Interviewer: What surface of the target does the binder cover?

Designer: A patch of strands and adjoining loops on a cupin domain-containing protein from an Anaerolineae bacterium. It mixes hydrophobic side chains with polar groups and exposed backbone.

Interviewer: The target sequence is: MSSSAASPYLLFPDLLDLTVEPPQESIISRTLTKDDQLNVTLFSFAAGQALTDHSAASTAIIHILDGEAVIGLGDEKFDLKAGAWIRMEPRLTHSVFATTSLKMLLILLPKTAALKES

The starting binder, a nanobody, is: QVKLEESGGGLVQAGGSLRLSCAASERTDDTYAMAWFRQAPGAEREFVAVIDLDVELTYYADSVKGRFTISRDNAKVTVYLQMNNLKREDTAVYFCAVGPDWLKFIRGVGDDYWGQGTQVTVSS

Modelled complex:
Amino acid sequence: MSSSAASPYLLFPDLLDLTVEPPQESIISRTLTKDDQLNVTLFSFAAGQALTDHSAASTAIIHILDGEAVIGLGDEKFDLKAGAWIRMEPRLTHSVFATTSLKMLLILLPKTAALKES
Amino acid sequence: QVKLEESGGGLVQAGGSLRLSCAASERTDDTYAMAWFRQAPGAEREFVAVIDLDVELTYYADSVKGRFTISRDNAKVTVYLQMNNLKREDTAVYFCAVGPDWLKFIRGVGDDYWGQGTQVTVSS
Repeated sequence: MSSSAASPYLLFPDLLDLTVEPPQESIISRTLTKDDQLNVTLFSFAAGQALTDHSAASTAIIHILDGEAVIGLGDEKFDLKAGAWIRMEPRLTHSVFATTSLKMLLILLPKTAALKES
Repeated sequence: QVKLEESGGGLVQAGGSLRLSCAASERTDDTYAMAWFRQAPGAEREFVAVIDLDVELTYYADSVKGRFTISRDNAKVTVYLQMNNLKREDTAVYFCAVGPDWLKFIRGVGDDYWGQGTQVTVSS
């Protein structure tokens, strides 16, 4: 029997199988993995729920797995659905409004902040 | 057990600035996010700002966006709240909180650990 500390991979055959319908008027999240290279979180939004404008110091990736949302990216808003994939540079202000029940994956990359030299 | 120590409150004229600090005694599984709340006399405690300590995700209440900035010390479990363009409505006791998840704070629920609070008074 192999040691669990030696596993060279993390496998989720179907991310939607890990989601649950959130309670009415709620947003829930589940951390899939978190270390100093990346942070992966699975979100479930009840329809009509939102995270208003916010940002992170990390490169962020949103991938919509199921449902529909209005995604704010800086001063622009986009109506997006399952299949959408978004890469955001560090510090980009963004928002999420779930038009329907929404399942999305958030990936944060702590070490990819752009270096700006004066 | 995590201990929180707030400082930096005081009396300031409207339009002025203050910087609050909150230090947590240690980093544990319960210290992935730190937040500021405030409570005015006779009001419910309200969310102000939160930061995730690993990725520095920041989220603000609408009433303070553009005026307040939450930040953290790279080496310590310490967060700051820079408050600019203060208004009389910002008068409150400001509380620091720590917990495992930043999302829990923006919904105002949970059994998070709280500090004793620091008074901010904005005069006209």

How should we read the results?

Designer: All structures and outcomes here come from a computer model, so they are plausible predictions that no measurement has checked. Numbering runs sequentially along each chain, without an antibody scheme. Every swap is in the binder, and each round is compared with the baseline, the best design so far.

Interviewer: We begin in CDR2 with Leu57Met. What happens?

Designer: Computed binding is essentially unchanged, so the baseline stays. Leucine rests against target His54 and Ala56, and the longer, flexible methionine keeps both while reaching target Leu108. Elsewhere, binder Val55 gains contact with target Ser58, but binder Arg107 loses its hydrogen bond to the backbone of target Ile27.

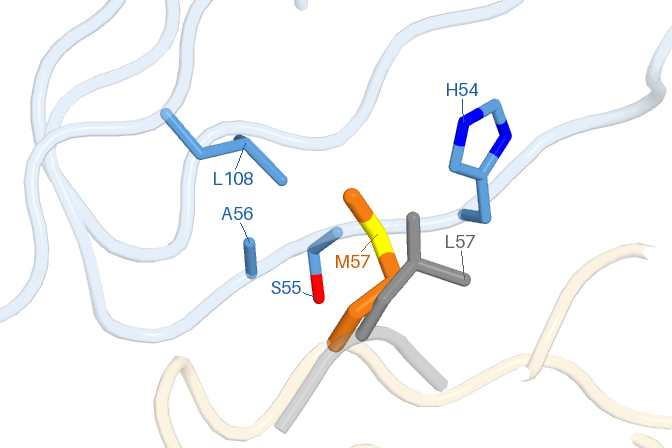
Leu57Met beside target His54, Ser55, Ala56 and Leu108, with the old side chain gray, the new one orange and target residues blue. Here and below, any dashes link polar atoms that lie close in one sampled model; some don't hold up in repeat predictions, and the text doesn't count them.

Interviewer: What about Tyr32Asn/Leu57Met/Phe105Gly?

Designer: That variant is predicted to bind more weakly and is set aside. The model cannot place it reliably on the target. Binder Tyr32, in CDR1, had leaned on target Lys34, while Phe105, in CDR3, had no consistent contact. Since Leu57Met is tolerated alone, suspicion falls on removing those aromatic rings, though their effects cannot be separated.

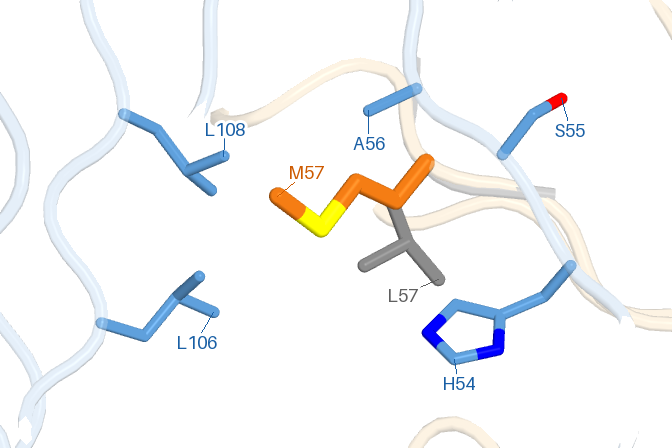
Leu57Met, overlaid on the earlier pose, near target His54, Ala56 and Leu108.

Interviewer: And Tyr59Leu/Arg107Lys?

Designer: Computed binding goes down, and the baseline holds. Binder Tyr59, in CDR2, lies against target Leu51, Thr52 and His54 and hydrogen-bonds to Thr52, including its backbone. Leucine lacks both the ring and the hydroxyl. In CDR3, lysine may also replace arginine poorly at the backbone of target Ile27. With no dependable pose, either could be responsible.

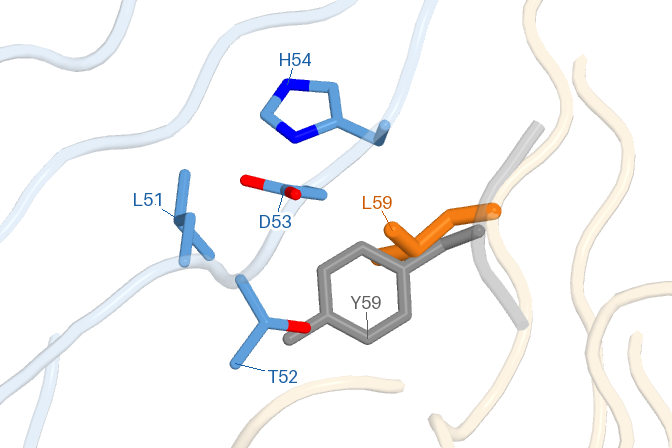
Tyr59Leu with target Leu51, Thr52, Asp53 and His54.

Interviewer: How does Leu57Lys/Tyr59Gln fare?

Designer: The pair is predicted to destabilize the complex, so neither is kept. Lysine brings a charge to where leucine meets target His54 and Ala56, and glutamine lacks the flat ring that covers target Leu51. Both are plausible costs, but the binder's placement is too uncertain to reveal new contacts.

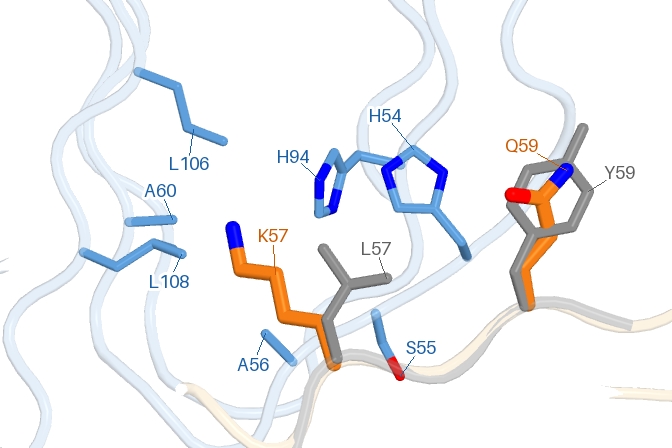
Leu57Lys/Tyr59Gln, overlaid on the earlier pose, near target His54, Ser55, Ala56 and Leu108.

Interviewer: What does Val109Gln do in CDR3?

Designer: It leaves computed binding about level and is not adopted. Neither side chain touches the target consistently. Nearby contacts shuffle without net benefit: binder Asp62 gains a hydrogen bond to target Thr52, binder Val55 meets target Ser58, and binder Asp54 stops nestling against target Lys34.

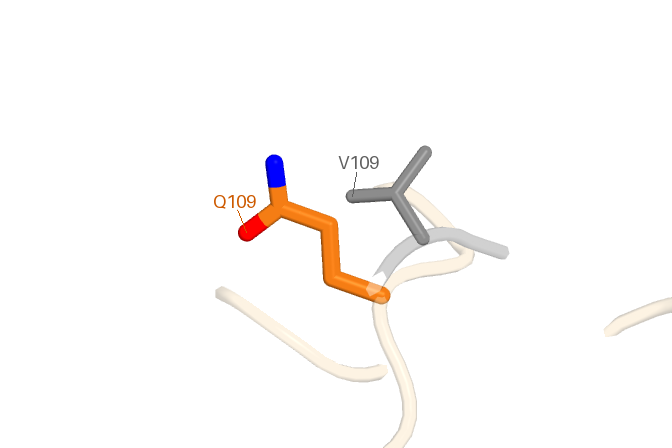
Val109Gln, with no target residue close enough to draw.

Interviewer: Next is Tyr32Ser/Glu56Arg/Leu103Phe.

Designer: Weaker binding is predicted, and we keep the baseline. Serine removes the ring beside target Lys34. Binder Glu56, in CDR2, had a salt bridge with target Arg91, which an arginine could repel. In CDR3, phenylalanine adds bulk where leucine meets target Ile27. These are only possibilities, because no convincing pose emerges.

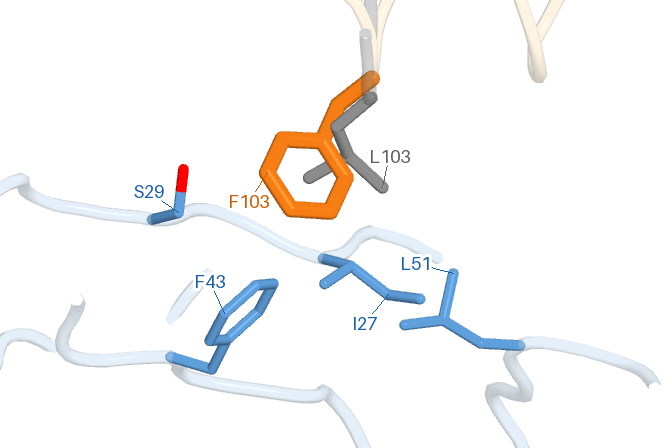
Leu103Phe, overlaid on the earlier pose, among target Ile27, Ser29, Phe43 and Leu51.

Interviewer: What comes of Asp101Asn/Arg107Gln?

Designer: Computed binding goes up sharply, and this becomes the baseline. Both swaps replace a charged CDR3 side chain with a neutral amide. Binder Gln107 keeps the hydrogen bond to the backbone of target Ile27 and now also lies snugly against that residue. Binder Asn101, like the aspartate, only grazes target Ser29. The gain comes even though binder Asp52 loses its salt bridge to target Lys34. Neutral groups may suit this rather hydrophobic area, but neither swap can take sole credit.

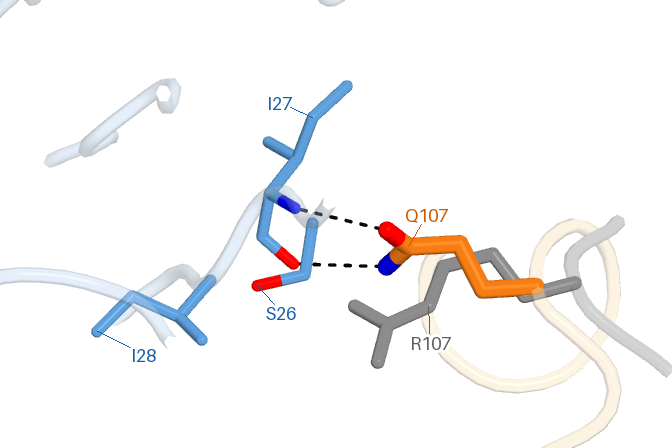
Arg107Gln beside target Ser26, Ile27 and Ile28.

Interviewer: Back in CDR2, what about Asp54Gln/Glu56Asp/Leu57Met?

Designer: This design is predicted to bind more tightly, and all three swaps carry forward. Binder Asp54 had a salt bridge with target Lys34. The longer glutamine instead fits against target Lys34, Asn39 and Pro110, and its contacts include hydrogen bonds to Asn39 and the backbone of Asp35. Binder Asp56 gives up the salt bridge to target Arg91 and just brushes target Ser55 through Ala57. Binder Met57 keeps leucine's contacts. The glutamine looks the likeliest contributor, though it is not tested alone.

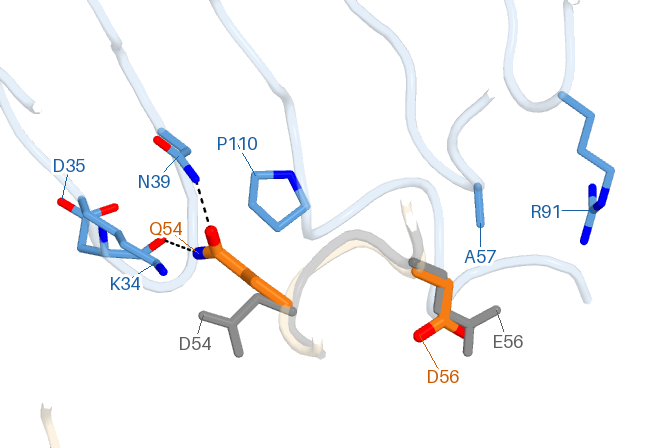
Asp54Gln/Glu56Asp with target Lys34, Asp35, Asn39, Arg91 and Pro110.

Interviewer: And Asp56Pro?

Designer: Proline is predicted to destabilize the complex severely and is dropped. No reliable pose remains. The aspartate's light contacts hardly explain that, but its neighbors suggest a reason: binder Val55 and Thr58 form backbone hydrogen bonds with target Ala57 and Ser55, respectively. Proline restricts backbone shape and may disrupt that pairing.

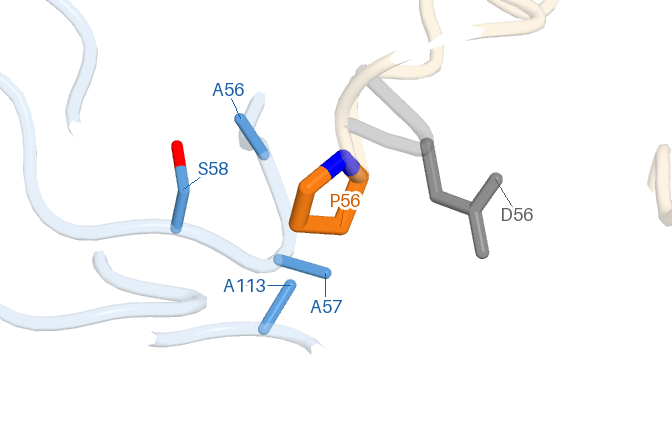
Asp56Pro, overlaid on the earlier pose, near target Ala56, Ala57, Ser58 and Ala113.

Interviewer: How about Asp52Glu, also in CDR2?

Designer: Computed binding goes up, giving a new baseline. The aspartate no longer has a steady partner, whereas glutamate forms a salt bridge with target Lys34. The charge is the same, so the extra carbon's reach probably makes the difference.

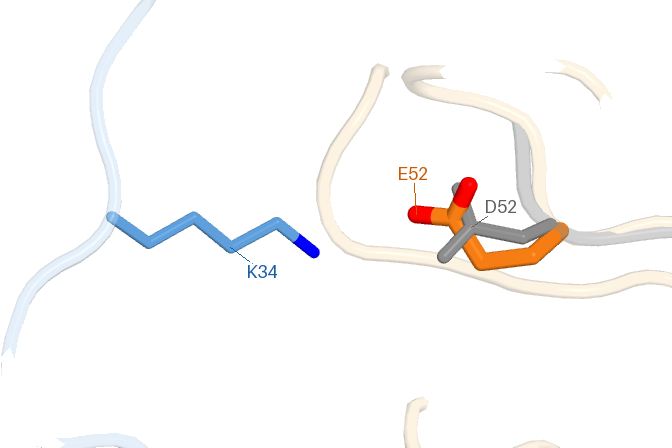
Asp52Glu beside target Lys34.

Interviewer: What happens with Gln54Thr/Tyr59Leu/Leu103Ile?

Designer: The variant is predicted to bind far more weakly, and it goes no further. Threonine is probably too short for glutamine's hydrogen bonds, and leucine removes the tyrosine's ring and hydroxyl. Binder Leu103 by now sits against target Ile27, Ile28, Ser29 and Phe43, where isoleucine's different branching may fit poorly. The model finds no trustworthy arrangement, and the blame cannot be divided.

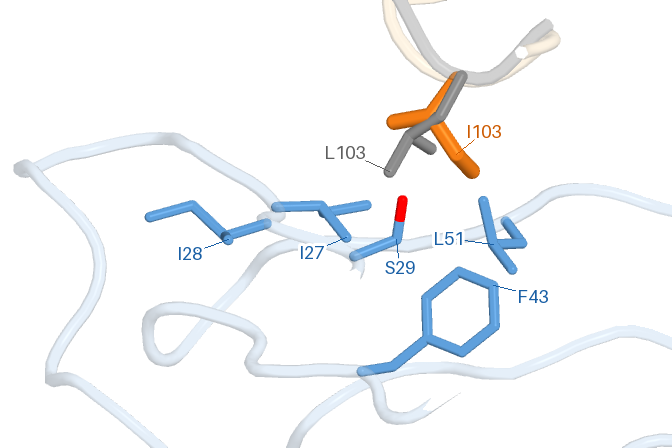
Leu103Ile among target Ile27, Ile28, Ser29, Phe43 and Leu51.

Interviewer: What does Tyr32Asp do?

Designer: Computed binding barely moves, and the tyrosine stays. It has no lasting target contact in this baseline, while aspartate makes a salt bridge with target Lys34. Binder Glu52 already pairs with that lysine, so perhaps another acid has little to add.

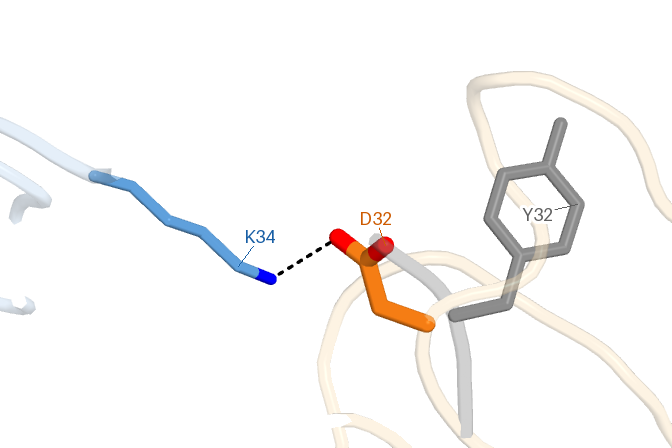
Tyr32Asp beside target Lys34.

Interviewer: And Val55Thr/Tyr59Arg?

Designer: Computed binding falls steeply, so both are discarded. Binder Val55 tucks against target Ser58, Leu108 and Pro110, a largely nonpolar spot where threonine would put a hydroxyl. Arginine replaces the ring beside target Leu51 and His54 with a flexible, charged chain. Either might hurt, and the resulting pose is too uncertain to interpret.

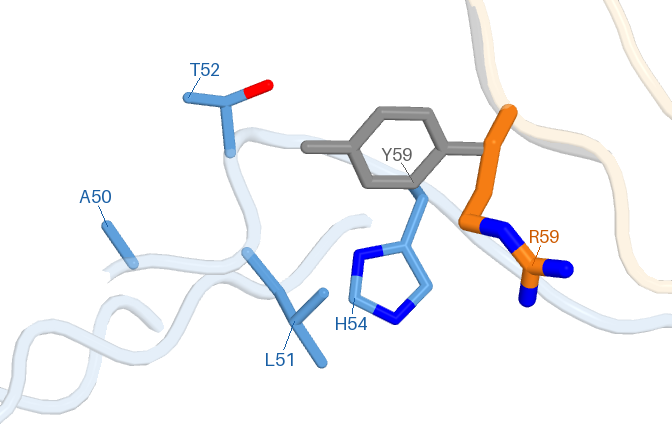
Tyr59Arg, overlaid on the earlier pose, near target Ala50, Leu51, Thr52 and His54.

Interviewer: What about Tyr59His by itself?

Designer: It is predicted to destabilize the complex greatly, leaving the baseline in place. The binder again has no dependable placement, and here a single swap is responsible. Histidine is aromatic, but smaller and more polar, and it probably cannot both cover target Leu51 and reach the hydrogen bonds at target Thr52. That need for tyrosine's size and hydroxyl also fits the variants carrying leucine, glutamine or arginine here.

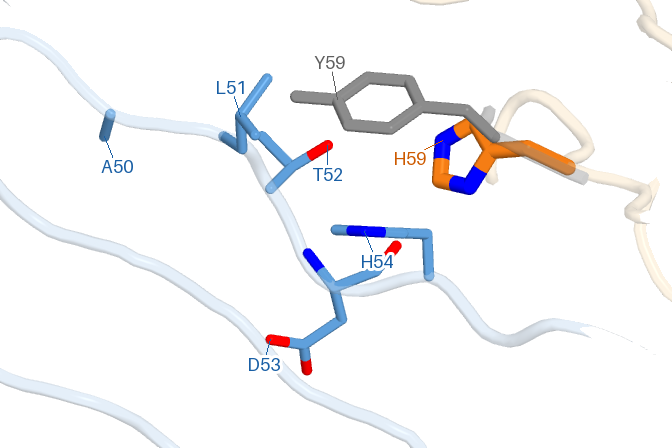
Tyr59His with target Ala50, Leu51, Thr52, Asp53 and His54.

Interviewer: How does Val109Gln behave on the current baseline?

Designer: Once more, computed binding holds steady, and valine remains. Neither residue engages the target consistently, so this position seems to matter little to the interface.

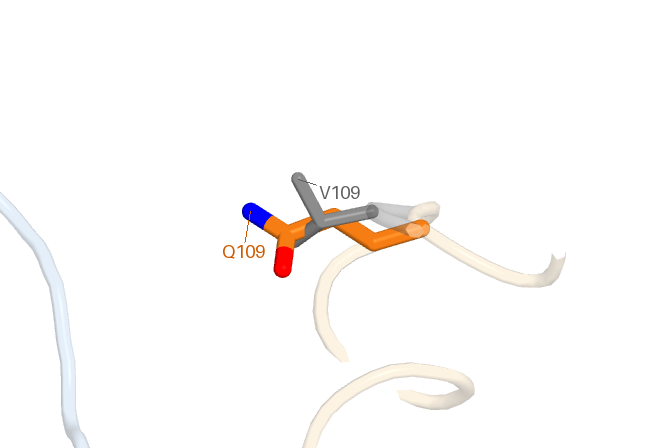
Val109Gln, with no target residue within drawing range.

Interviewer: And Gln107Glu?

Designer: Much weaker binding is predicted, so glutamine stays. Glutamate loses the hydrogen bond to the backbone of target Ile27 and scarcely touches that residue. Binder Leu103 also loses contact with target Ser29 and Phe43. The two side chains are similar in shape, but glutamine can donate a hydrogen bond, as the original arginine could, and charged glutamate cannot. That difference probably loosens this part of CDR3.

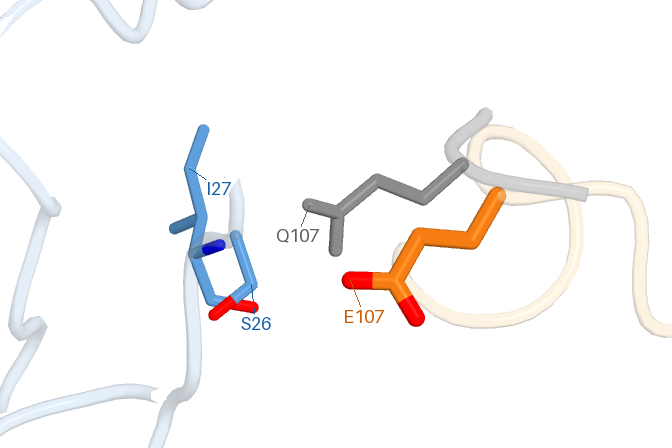
Gln107Glu beside target Ser26 and Ile27.

Interviewer: Which design comes out best overall?

Designer: The one carrying Asp52Glu/Asp54Gln/Glu56Asp/Leu57Met/Asp101Asn/Arg107Gln. It is predicted to bind far more tightly than the start, and the model is confident of its interface.

Its sequence is: QVKLEESGGGLVQAGGSLRLSCAASERTDDTYAMAWFRQAPGAEREFVAVIELQVDMTYYADSVKGRFTISRDNAKVTVYLQMNNLKREDTAVYFCAVGPNWLKFIQGVGDDYWGQGTQVTVSS

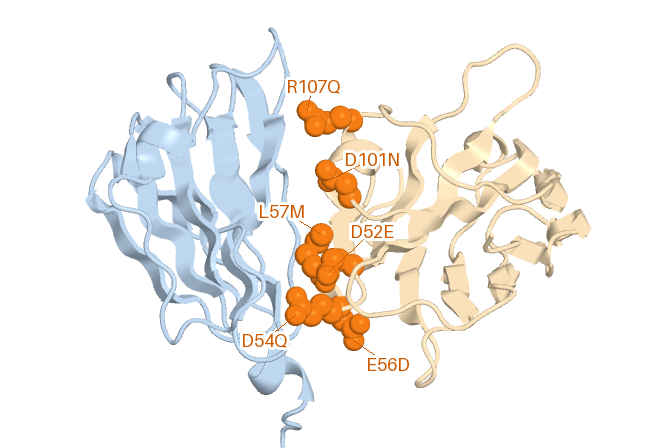
The whole final complex, with the target pale blue, the binder pale orange and side chains that differ from the start as orange spheres.

Interviewer: So what does this target want from a binder?

Designer: In CDR2, the predictions favor tyrosine at position 59, against target Leu51, Thr52 and His54, and a backbone that lets binder Val55 and Thr58 pair with target Ala57 and Ser55. They favor an acid at binder position 52 long enough to reach target Lys34. The best design also has a hydrogen-bonding glutamine at 54 and nonpolar side chains at 55 and 57, where leucine and methionine do about equally well. Framework Lys65 adds hydrogen bonds to target Thr52 and the backbone of Asp53.

In CDR3, they favor a neutral hydrogen-bond donor at 107, facing target Ile27, a gain seen together with Asn101. Binder Trp102 covers target Phe43 and Leu51, while binder Leu103 lies against target Ile27 through Ser29 and Phe43, though neither is changed alone.

The predictions argue against replacing binder Tyr59, putting proline at 56 or placing an acid at 107, and they show little to gain from aspartate at 32 or glutamine at 109.